# Side chains at a nanobody interface with the protease Prp

The target is the ribosomal processing cysteine protease Prp from Eubacteriaceae.

Target sequence: MIQINVWEDEEQKIKKFLVKGHAGYGEEGWDIVCSAVSALTIATLNGLTEYVSIPLDIEIEDGYVYCAITTKMSKLQTIQSQAILQTMKLAFENIVDEYGEYVKMDKMKI

Starting nanobody, numbered sequentially along the chain: QVQLVESGGGLVQVGGSLRLSCVVSGSVSSMLLIGWYRQAPGKRREMVADIFFLGAINYAGSVKGRFTISRDNAKKTSYLQMNNVKPEDTGVYYCRLLNPRSYWGQGTQVTVSS

In silico complex, binder last:
């Protein structure tokens, strides 16, 4: 089971997310879901760090990625980061809708 | 600075085995995606195998069942176990890390003799 947590503020802006879990052995649907979730996570981190160029609190371990925005951002950086993060959230929602046996996502309030 | 150093390449007979290693050094906490690519003379670089931080493993069809990728997160090392090698496995093998920026090693030569 892959667990995705997304933390939103009162304006529904994403401030943190967590992706954790492990691929099951021998199931092709499982490997596809793990690859899709992993690729989306990596792309989001890359966009935030390399394109928007904002400092992040990132923790990466085997089967575990946590990301939080802990610094004040400019207006432009806020718009850019939310475009990336909301794209990630929408893509995760679609994966959960199709592969809910392998992935779940919880939306949380700060 | 992130550096990737491959080792374990060399000459191997058809049907033999070889183990490649890739050590990741520098300011990295873990590996989001670590993998192996190869390039034969006059050909494009092709993916061989990779492994994601959630544990998903992908293999090129040409190596599936013969090669095994693994990783040791404590040593920040990836391994490619090459079994039952064929002449078409000859090439330079490159390690790649995506974390989230892309990094490449210098490569290690594998030559399969008939």
């Amino acid at each position: 089971m892959i667990q995705i947590n997304v933390w939103e503020d009162e304006e529904q802006k994403i401030k943190k997310f967590l992706v954790k879990g492990h691929a099951g052995y021998g199931e092709e649907g499982w490997d596809i879901v793990c690859s899709a979730v992993s690729a989306l996570t990596i792309a989001t981190l890359n966009g935030l760090t390399e394109y928007v160029s904002i400092p992040l609190d990132i923790e990466i371990e085997d089967g575990y990625v946590y990301c939080a925005i802990t610094t004040k951002m400019s207006k432009l950086q806020t718009i850019q980061s939310q475009a990336i993060l909301q794209t990630m959230k929408l893509a995760f929602e679609n994966i959960v809708d199709e592969y809910g046996e392998y992935v779940k996502m919880d939306k949380m309030k700060i | 600075q992130v550096q990737l150093v491959e080792s374990g390449g060399g000459l191997v007979q058809v049907g033999g085995s070889l183990r490649l290693s890739c050590v990741v050094s520098g300011s990295v906490s873990s590996m989001l995606l670590i993998g192996w690519y190869r390039q034969a003379p006059g050909k494009r670089r092709e993916m061989v195998a990779d492994i994601f931080f959630l544990g998903a493993i992908n293999y090129a069809g040409s190596v599936k069942g013969r090669f095994t990728i693994s990783r040791d997160n404590a040593k920040k090392t990836s391994y490619l176990q090459m079994n039952n090698v064929k002449p078409e496995d000859t090439g330079v093998y490159y390690c790649r890390l995506l974390n989230p920026r892309s990094y490449w090693g210098q490569g290690t030569q594998v030559t399969v003799s008939s």

All structures and outcomes here are computed rather than measured, with each effect resting on how a prediction model rates the interface.

## CDR3 and the target helix

The first mutant carries P100G. In the baseline, meaning the best design so far, the binder's Pro100 rests against Leu45 and Asn46 in a target helix. The substitution is predicted to weaken binding greatly, so the baseline stays. The mutant cannot be placed on the target with confidence. Glycine probably costs both the ring's packing surface and the stiffness it lends CDR3.

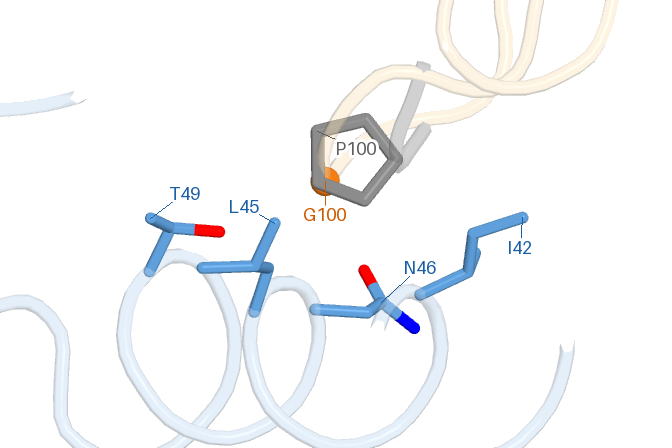
P100G beside target Ile42, Leu45, Asn46 and Thr49, with the old side chain gray, the new one orange and target residues blue. Only one of the repeated predictions is pictured each time, with dashes for its possible hydrogen bonds; the discussion ignores those that don't recur across predictions.

## Position 54 in CDR2 and position 30 in CDR1

L54F replaces a CDR2 leucine that touches the target's Ile2, Lys20, Val37 and Gly63. Computed binding goes down, and no reliable pose emerges. Phenylalanine is also hydrophobic, so the difficulty may lie in fitting its larger, flat ring.

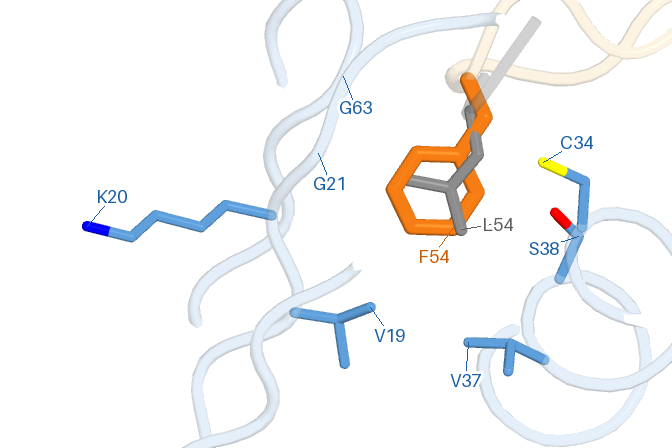
L54F among target Val19, Lys20, Gly21, Val37 and Gly63.

L54V puts a shorter side chain against the same four target residues. This mutant comes out behind in the prediction, again with an uncertain placement. Valine branches close to the backbone and may not reach the surface that leucine covers.

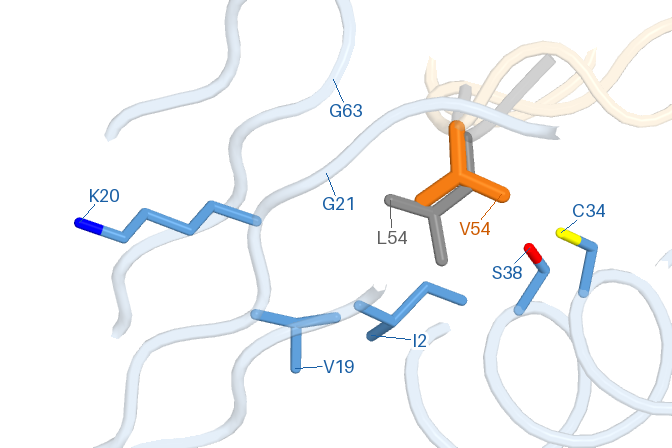
L54V with target Ile2, Val19, Lys20 and Gly63.

S30G removes a CDR1 side chain that lies against the target's strand residue Ile60. The result is a predicted gain, and this mutant becomes the baseline. Gly30 only grazes Ile60, but the binder's Leu32 now reaches target Leu45. Glycine's small size or backbone freedom may let the loop settle more favorably.

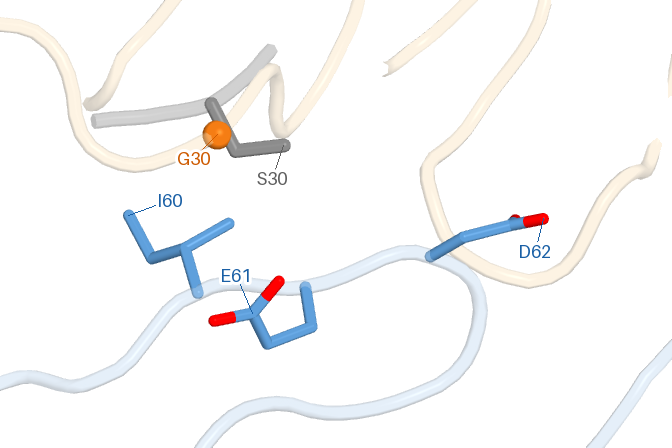
S30G next to target Ile60, Glu61 and Asp62.

L54S makes position 54 small and polar. In the new baseline, Leu54 contacts target Ile2, Val19, Lys20, Gly21, Cys34, Val37 and Gly63, and its backbone hydrogen-bonds to that of Ala23. The change is predicted to weaken binding. Serine keeps the backbone bond and adds a hydrogen bond to target Ser38, but the packing disappears, as do the contacts of the binder's Asn73 with target Asp62. One polar bond seems a poor trade for a filled pocket.

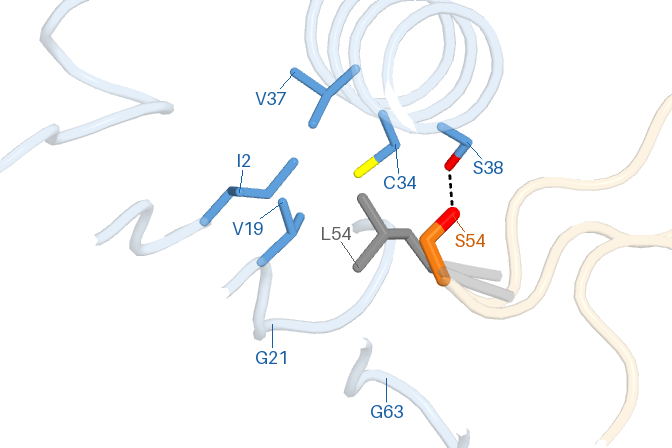
L54S surrounded by target Val19, Cys34, Val37 and Ser38.

G30D adds an acidic side chain where the binder's glycine only brushes target Ile60. Computed binding falls. Asp30 meets target Ile60 and Glu61 and hydrogen-bonds to the backbone of Asp62, while the binder's Asn73 stops packing against Asp62. Two acidic neighbors could repel the new carboxylate, and any side chain here may give up glycine's advantage.

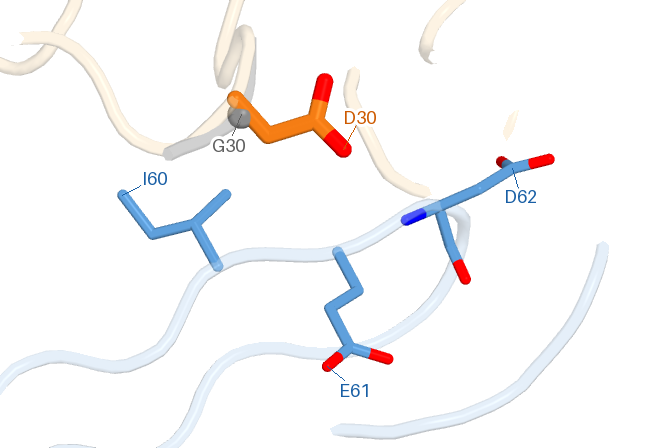
G30D facing target Ile60, Glu61 and Asp62.

## Around the target's Ser38, Ile42 and Ile60

L98Q changes a CDR3 leucine that leans on Ile42 in the target helix. It is predicted to strengthen binding, and Gln98 joins Gly30 in the baseline. Glutamine leans on the same isoleucine, so the contacts do not explain the gain. One possibility is that its methylenes supply the packing while its amide tolerates water better.

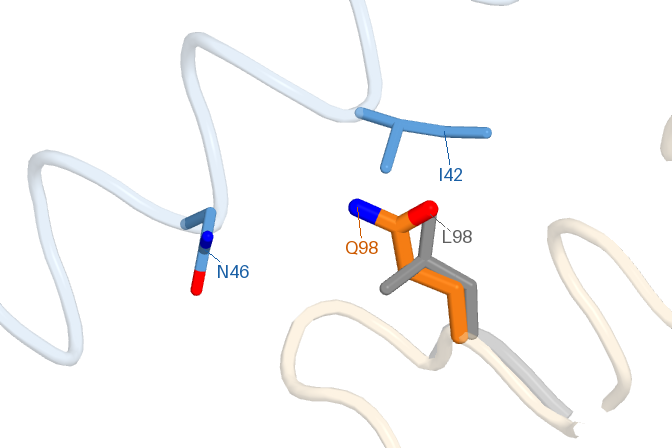
L98Q near target Ile42 and Asn46.

L54W introduces the largest side chain where the binder's leucine touches target Ile2, Val19, Lys20, Cys34, Val37 and Gly63. The predicted loss is large. Tryptophan keeps these partners, adds Gly21, and forms hydrogen bonds to Ser38 and the Ala23 backbone. However, the binder's Phe52 loses target Ser35, and its Phe53 loses Val19 and Ser38. Despite new contacts elsewhere, the bulky ring probably disturbs the fit of its CDR2 neighbors.

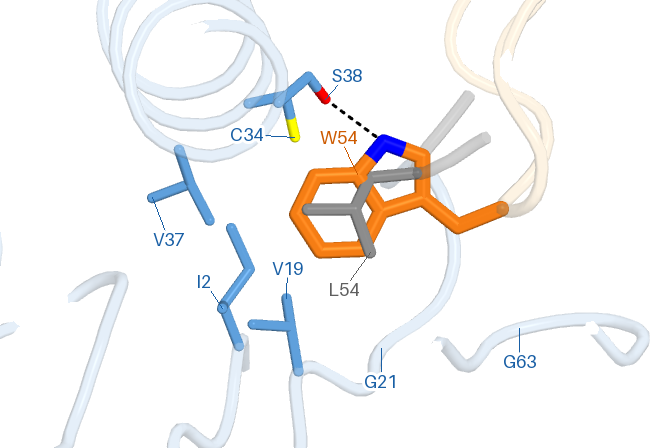
L54W amid target Ile2, Val19, Gly21, Cys34, Val37 and Ser38.

G30F places an aromatic ring at the binder's light contact with target Ile60. The mutant falls behind in the prediction. Phe30 spreads over target Ile60, Glu61 and Asp62, and the binder's Phe53 and Asn58 gain contacts, but its Leu32 loses target Leu45. Since uncharged phenylalanine also trails glycine, position 30 seems to favor having no side chain.

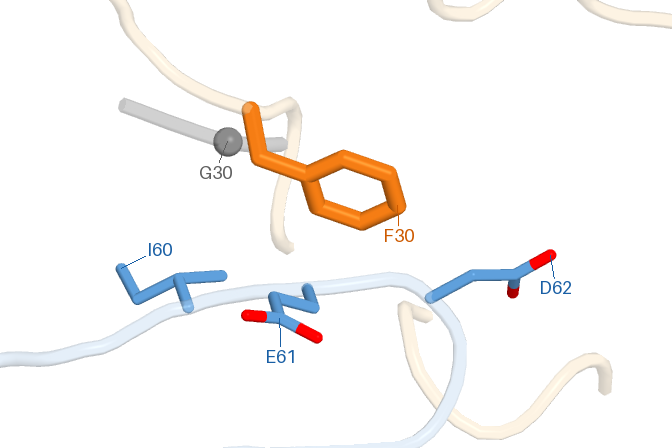
G30F alongside target Ile60, Glu61 and Asp62.

F52S removes a CDR2 ring that covers Ser35, Ser38, Ala39 and Ile42 on the target helix. Computed binding goes up, and Ser52 is carried forward with Gly30 and Gln98. The serine hydrogen-bonds to target Ser38. The binder's Leu33 now reaches Ile42, Phe53 packs against Gly63, and the Pro100 backbone bonds to Asn46. In exchange, Phe53 leaves target Ser38, and Leu54 leaves Ile2 and Val19. A small hydroxyl group likely suits this partly polar face and lets the surrounding loops reseat.

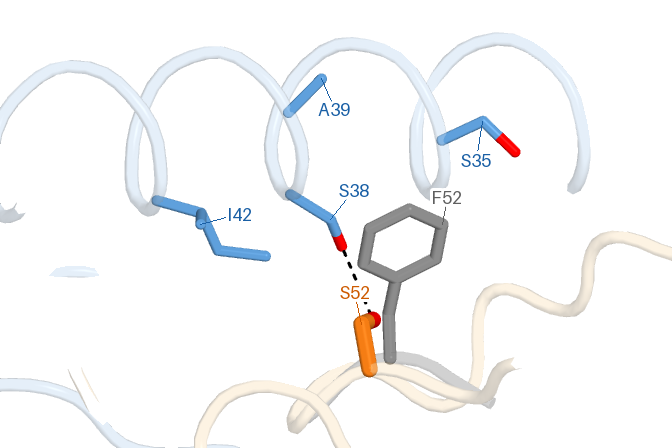
F52S against target Ser35, Ser38, Ala39 and Ile42.

## The edges of CDR1 and CDR3

V28I enlarges a CDR1 valine that has no consistent contact with the target. Predicted binding is essentially unchanged, and the baseline keeps valine. Isoleucine finds no lasting partner either, so its extra carbon presumably has little to act on.

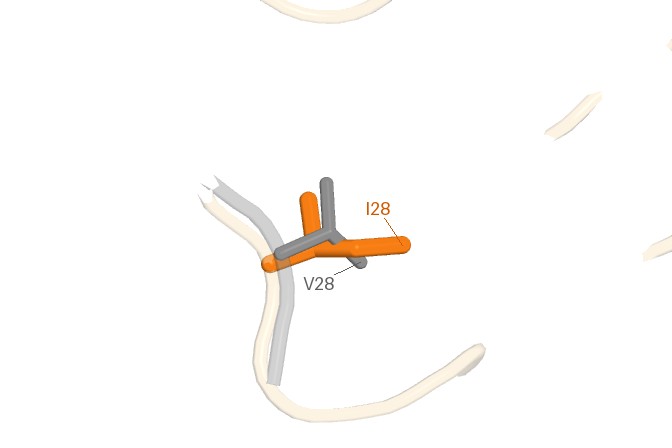
V28I, with no target residue close enough to be drawn.

N99D turns an amide into a carboxylate at a CDR3 position that just grazes target Ile60. This brings a predicted loss. Asp99 stays equally marginal. The binder's Ser29 gains a contact with target Ile60 and its Arg101 forms a salt bridge with Glu50, while Phe53 stops packing against Gly63. These shifts give no clear explanation, though added negative charge may be unwelcome on this acidic target.

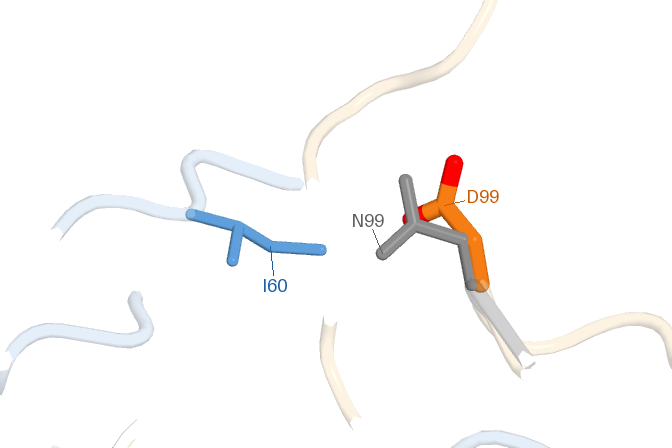
N99D near target Ile60.

## CDR2 in the target's pocket

L54G deletes the binder side chain that now sits against target Gly21, Val37 and Gly63. Computed binding drops sharply. Glycine only skims target His22, Cys34 and Ser38, and the binder's Pro100 loses its backbone bond to Asn46. An empty pocket and a looser loop are the likely causes.

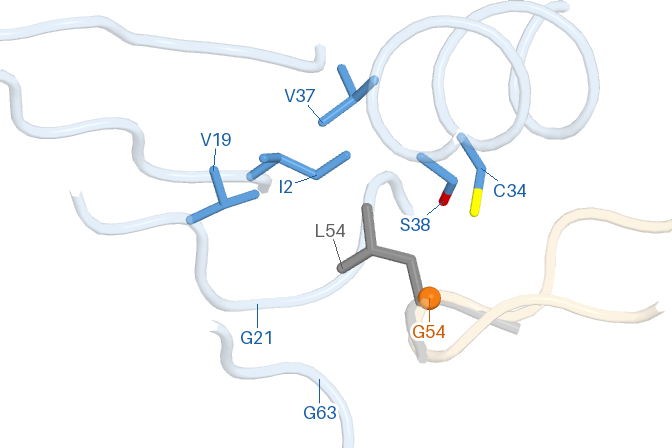
L54G among target Gly21, Cys34, Val37, Ser38 and Gly63.

S52L puts a hydrophobic side chain in place of the binder serine that hydrogen-bonds to target Ser38. It is predicted to weaken binding. Leucine packs against Ser35 and Ser38 but cannot make that bond. Several contacts revert to the pattern seen with Phe52: the binder's Leu54 regains target Ile2 and Val19, while Leu33 loses Ile42. With both hydrophobic residues behind serine, small size, polarity or both appear to matter.

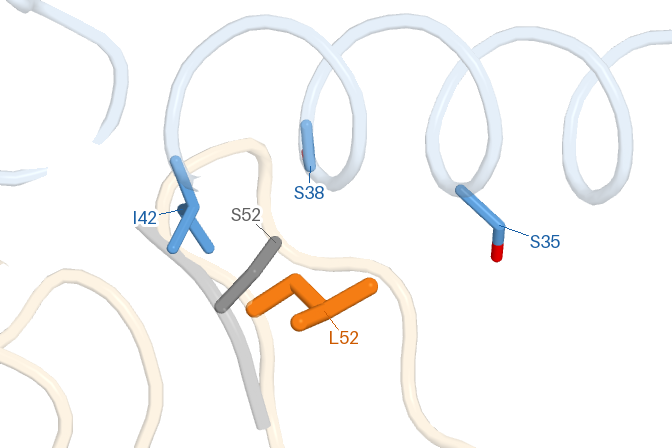
S52L beside target Ser35, Ser38 and Ile42.

L54Q offers a polar side chain of roughly leucine's size to target Gly21, Val37 and Gly63. The mutant comes out behind in the prediction. Gln54 trades the packing for hydrogen bonds to target Ser38 and the backbones of Gly21 and Ala23. As with serine, these bonds probably do not repay the lost hydrophobic contact and the cost of shedding water.

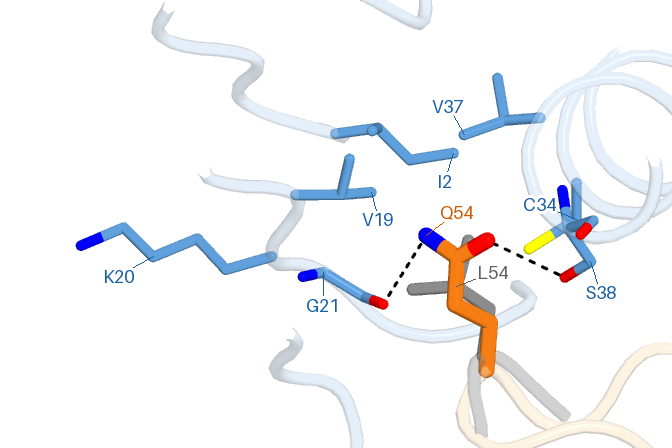
L54Q with target Gly21, Cys34, Val37 and Ser38.

## Along the target helix

L32Q alters a CDR1 leucine that bridges target Ile42, Leu45 and Ile60. A large predicted loss follows. The binder shifts its pose, leaving Gln32 against target Ala39 and Ile42. Some new contacts form, but the binder's Ser52 loses its bond to Ser38, Leu33 leaves Ile42, and Phe53 leaves Val19. Leu32 likely anchors the pose on a hydrophobic patch ill suited to an amide. The same swap gives a predicted gain at position 98, whose only partner is Ile42.

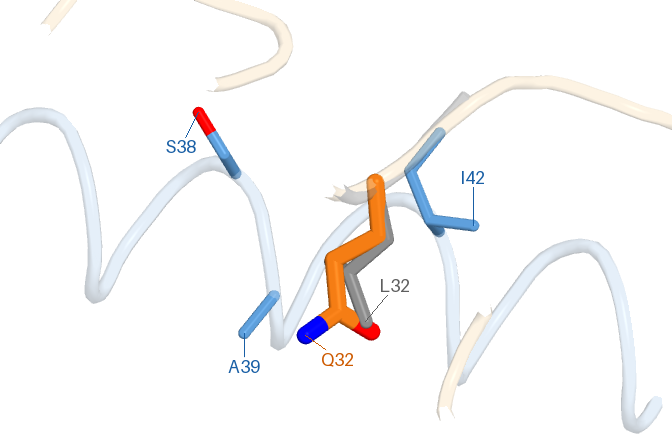
L32Q with target Ser38, Ala39 and Ile42, the old binder laid onto the new pose.

R101K exchanges one basic residue for another where the binder's CDR3 touches target Glu50. Computed binding holds about level, and arginine stays. Lysine makes the same contact, suggesting that either long, positive side chain serves here.

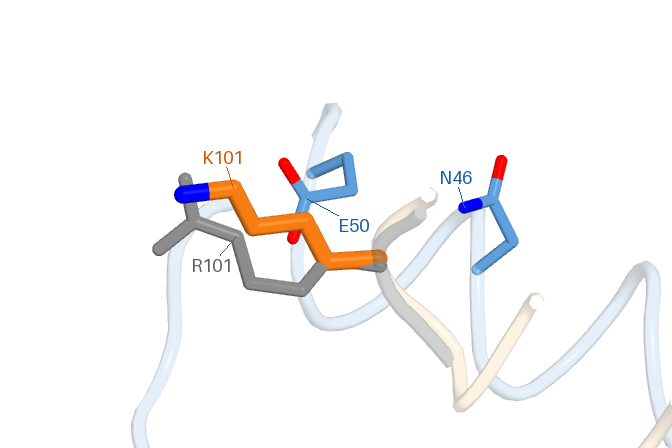
R101K near target Asn46 and Glu50.

L54P puts a rigid ring in place of the binder leucine contacting target Gly21, Val37 and Gly63. It is predicted to weaken binding severely. Proline packs against Cys34 and Ser38 instead, with a backbone bond to Ala23, and the binder's Pro100 loses both its bond to target Asn46 and its contact with Ile58. The ring probably underfills the pocket and constrains CDR2 in a way that unsettles distant contacts.

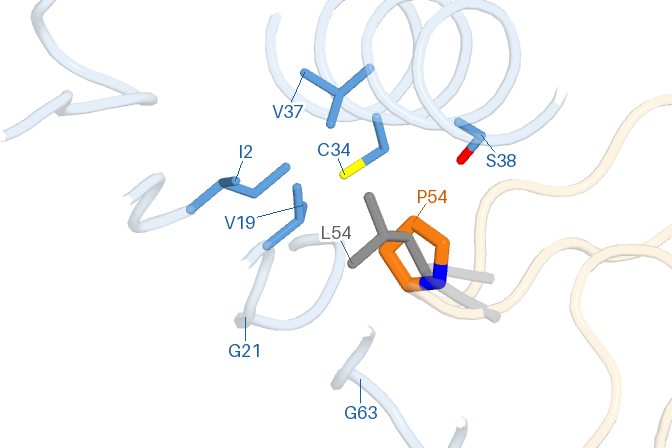
L54P amid target Gly21, Cys34, Val37, Ser38 and Gly63.

## What the target asks of a binder

The best design is S30G/F52S/L98Q. It comes out far ahead of the starting nanobody in the prediction, and its interface is modelled with confidence.

Final sequence: QVQLVESGGGLVQVGGSLRLSCVVSGSVSGMLLIGWYRQAPGKRREMVADISFLGAINYAGSVKGRFTISRDNAKKTSYLQMNNVKPEDTGVYYCRLQNPRSYWGQGTQVTVSS

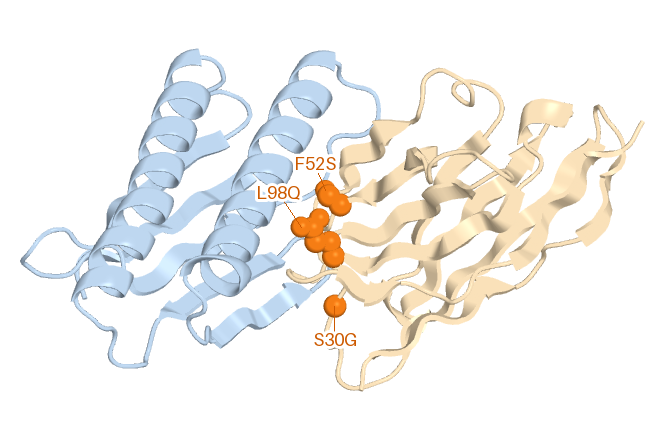
The whole final complex, with the target pale blue, the binder pale orange and the side chains that differ from the start as orange spheres.

The predictions favor a few well-fitted hydrophobic anchors. The binder's Leu32 spans target Ile42, Leu45 and Ile60. Its Leu54 sits against Gly21, Val37 and Gly63, and leads every replacement tried, whether larger, smaller or polar. Its Pro100 covers Leu45, Asn46, Thr49 and Ile58, with a backbone bond to Asn46.

The binder's Phe53 also makes extensive contact, touching target Val19, Thr41, Gly63, Tyr64 and Val65 and pairing its backbone with Gly63. Binder Leu33 on target Ile42, Ala56 on Cys34 and Ser35, and framework Asn73 on Asp62 complete the surface. None of these four binder residues is varied, so their preferences remain untested.

Around the anchors, the predictions favor small or polar binder residues: glycine at 30, serine at 52 to bond with target Ser38, and glutamine at 98 beside Ile42. Arginine and lysine do about equally well at 101, opposite Glu50.

They disfavor hydrophobic bulk at 30 and 52, aspartate at 30 and 99, glutamine at 32, glycine at 100, and giving up leucine at 54. Extra contacts or hydrogen bonds often accompany a predicted loss, so a substitution is best judged by how the whole interface settles around it.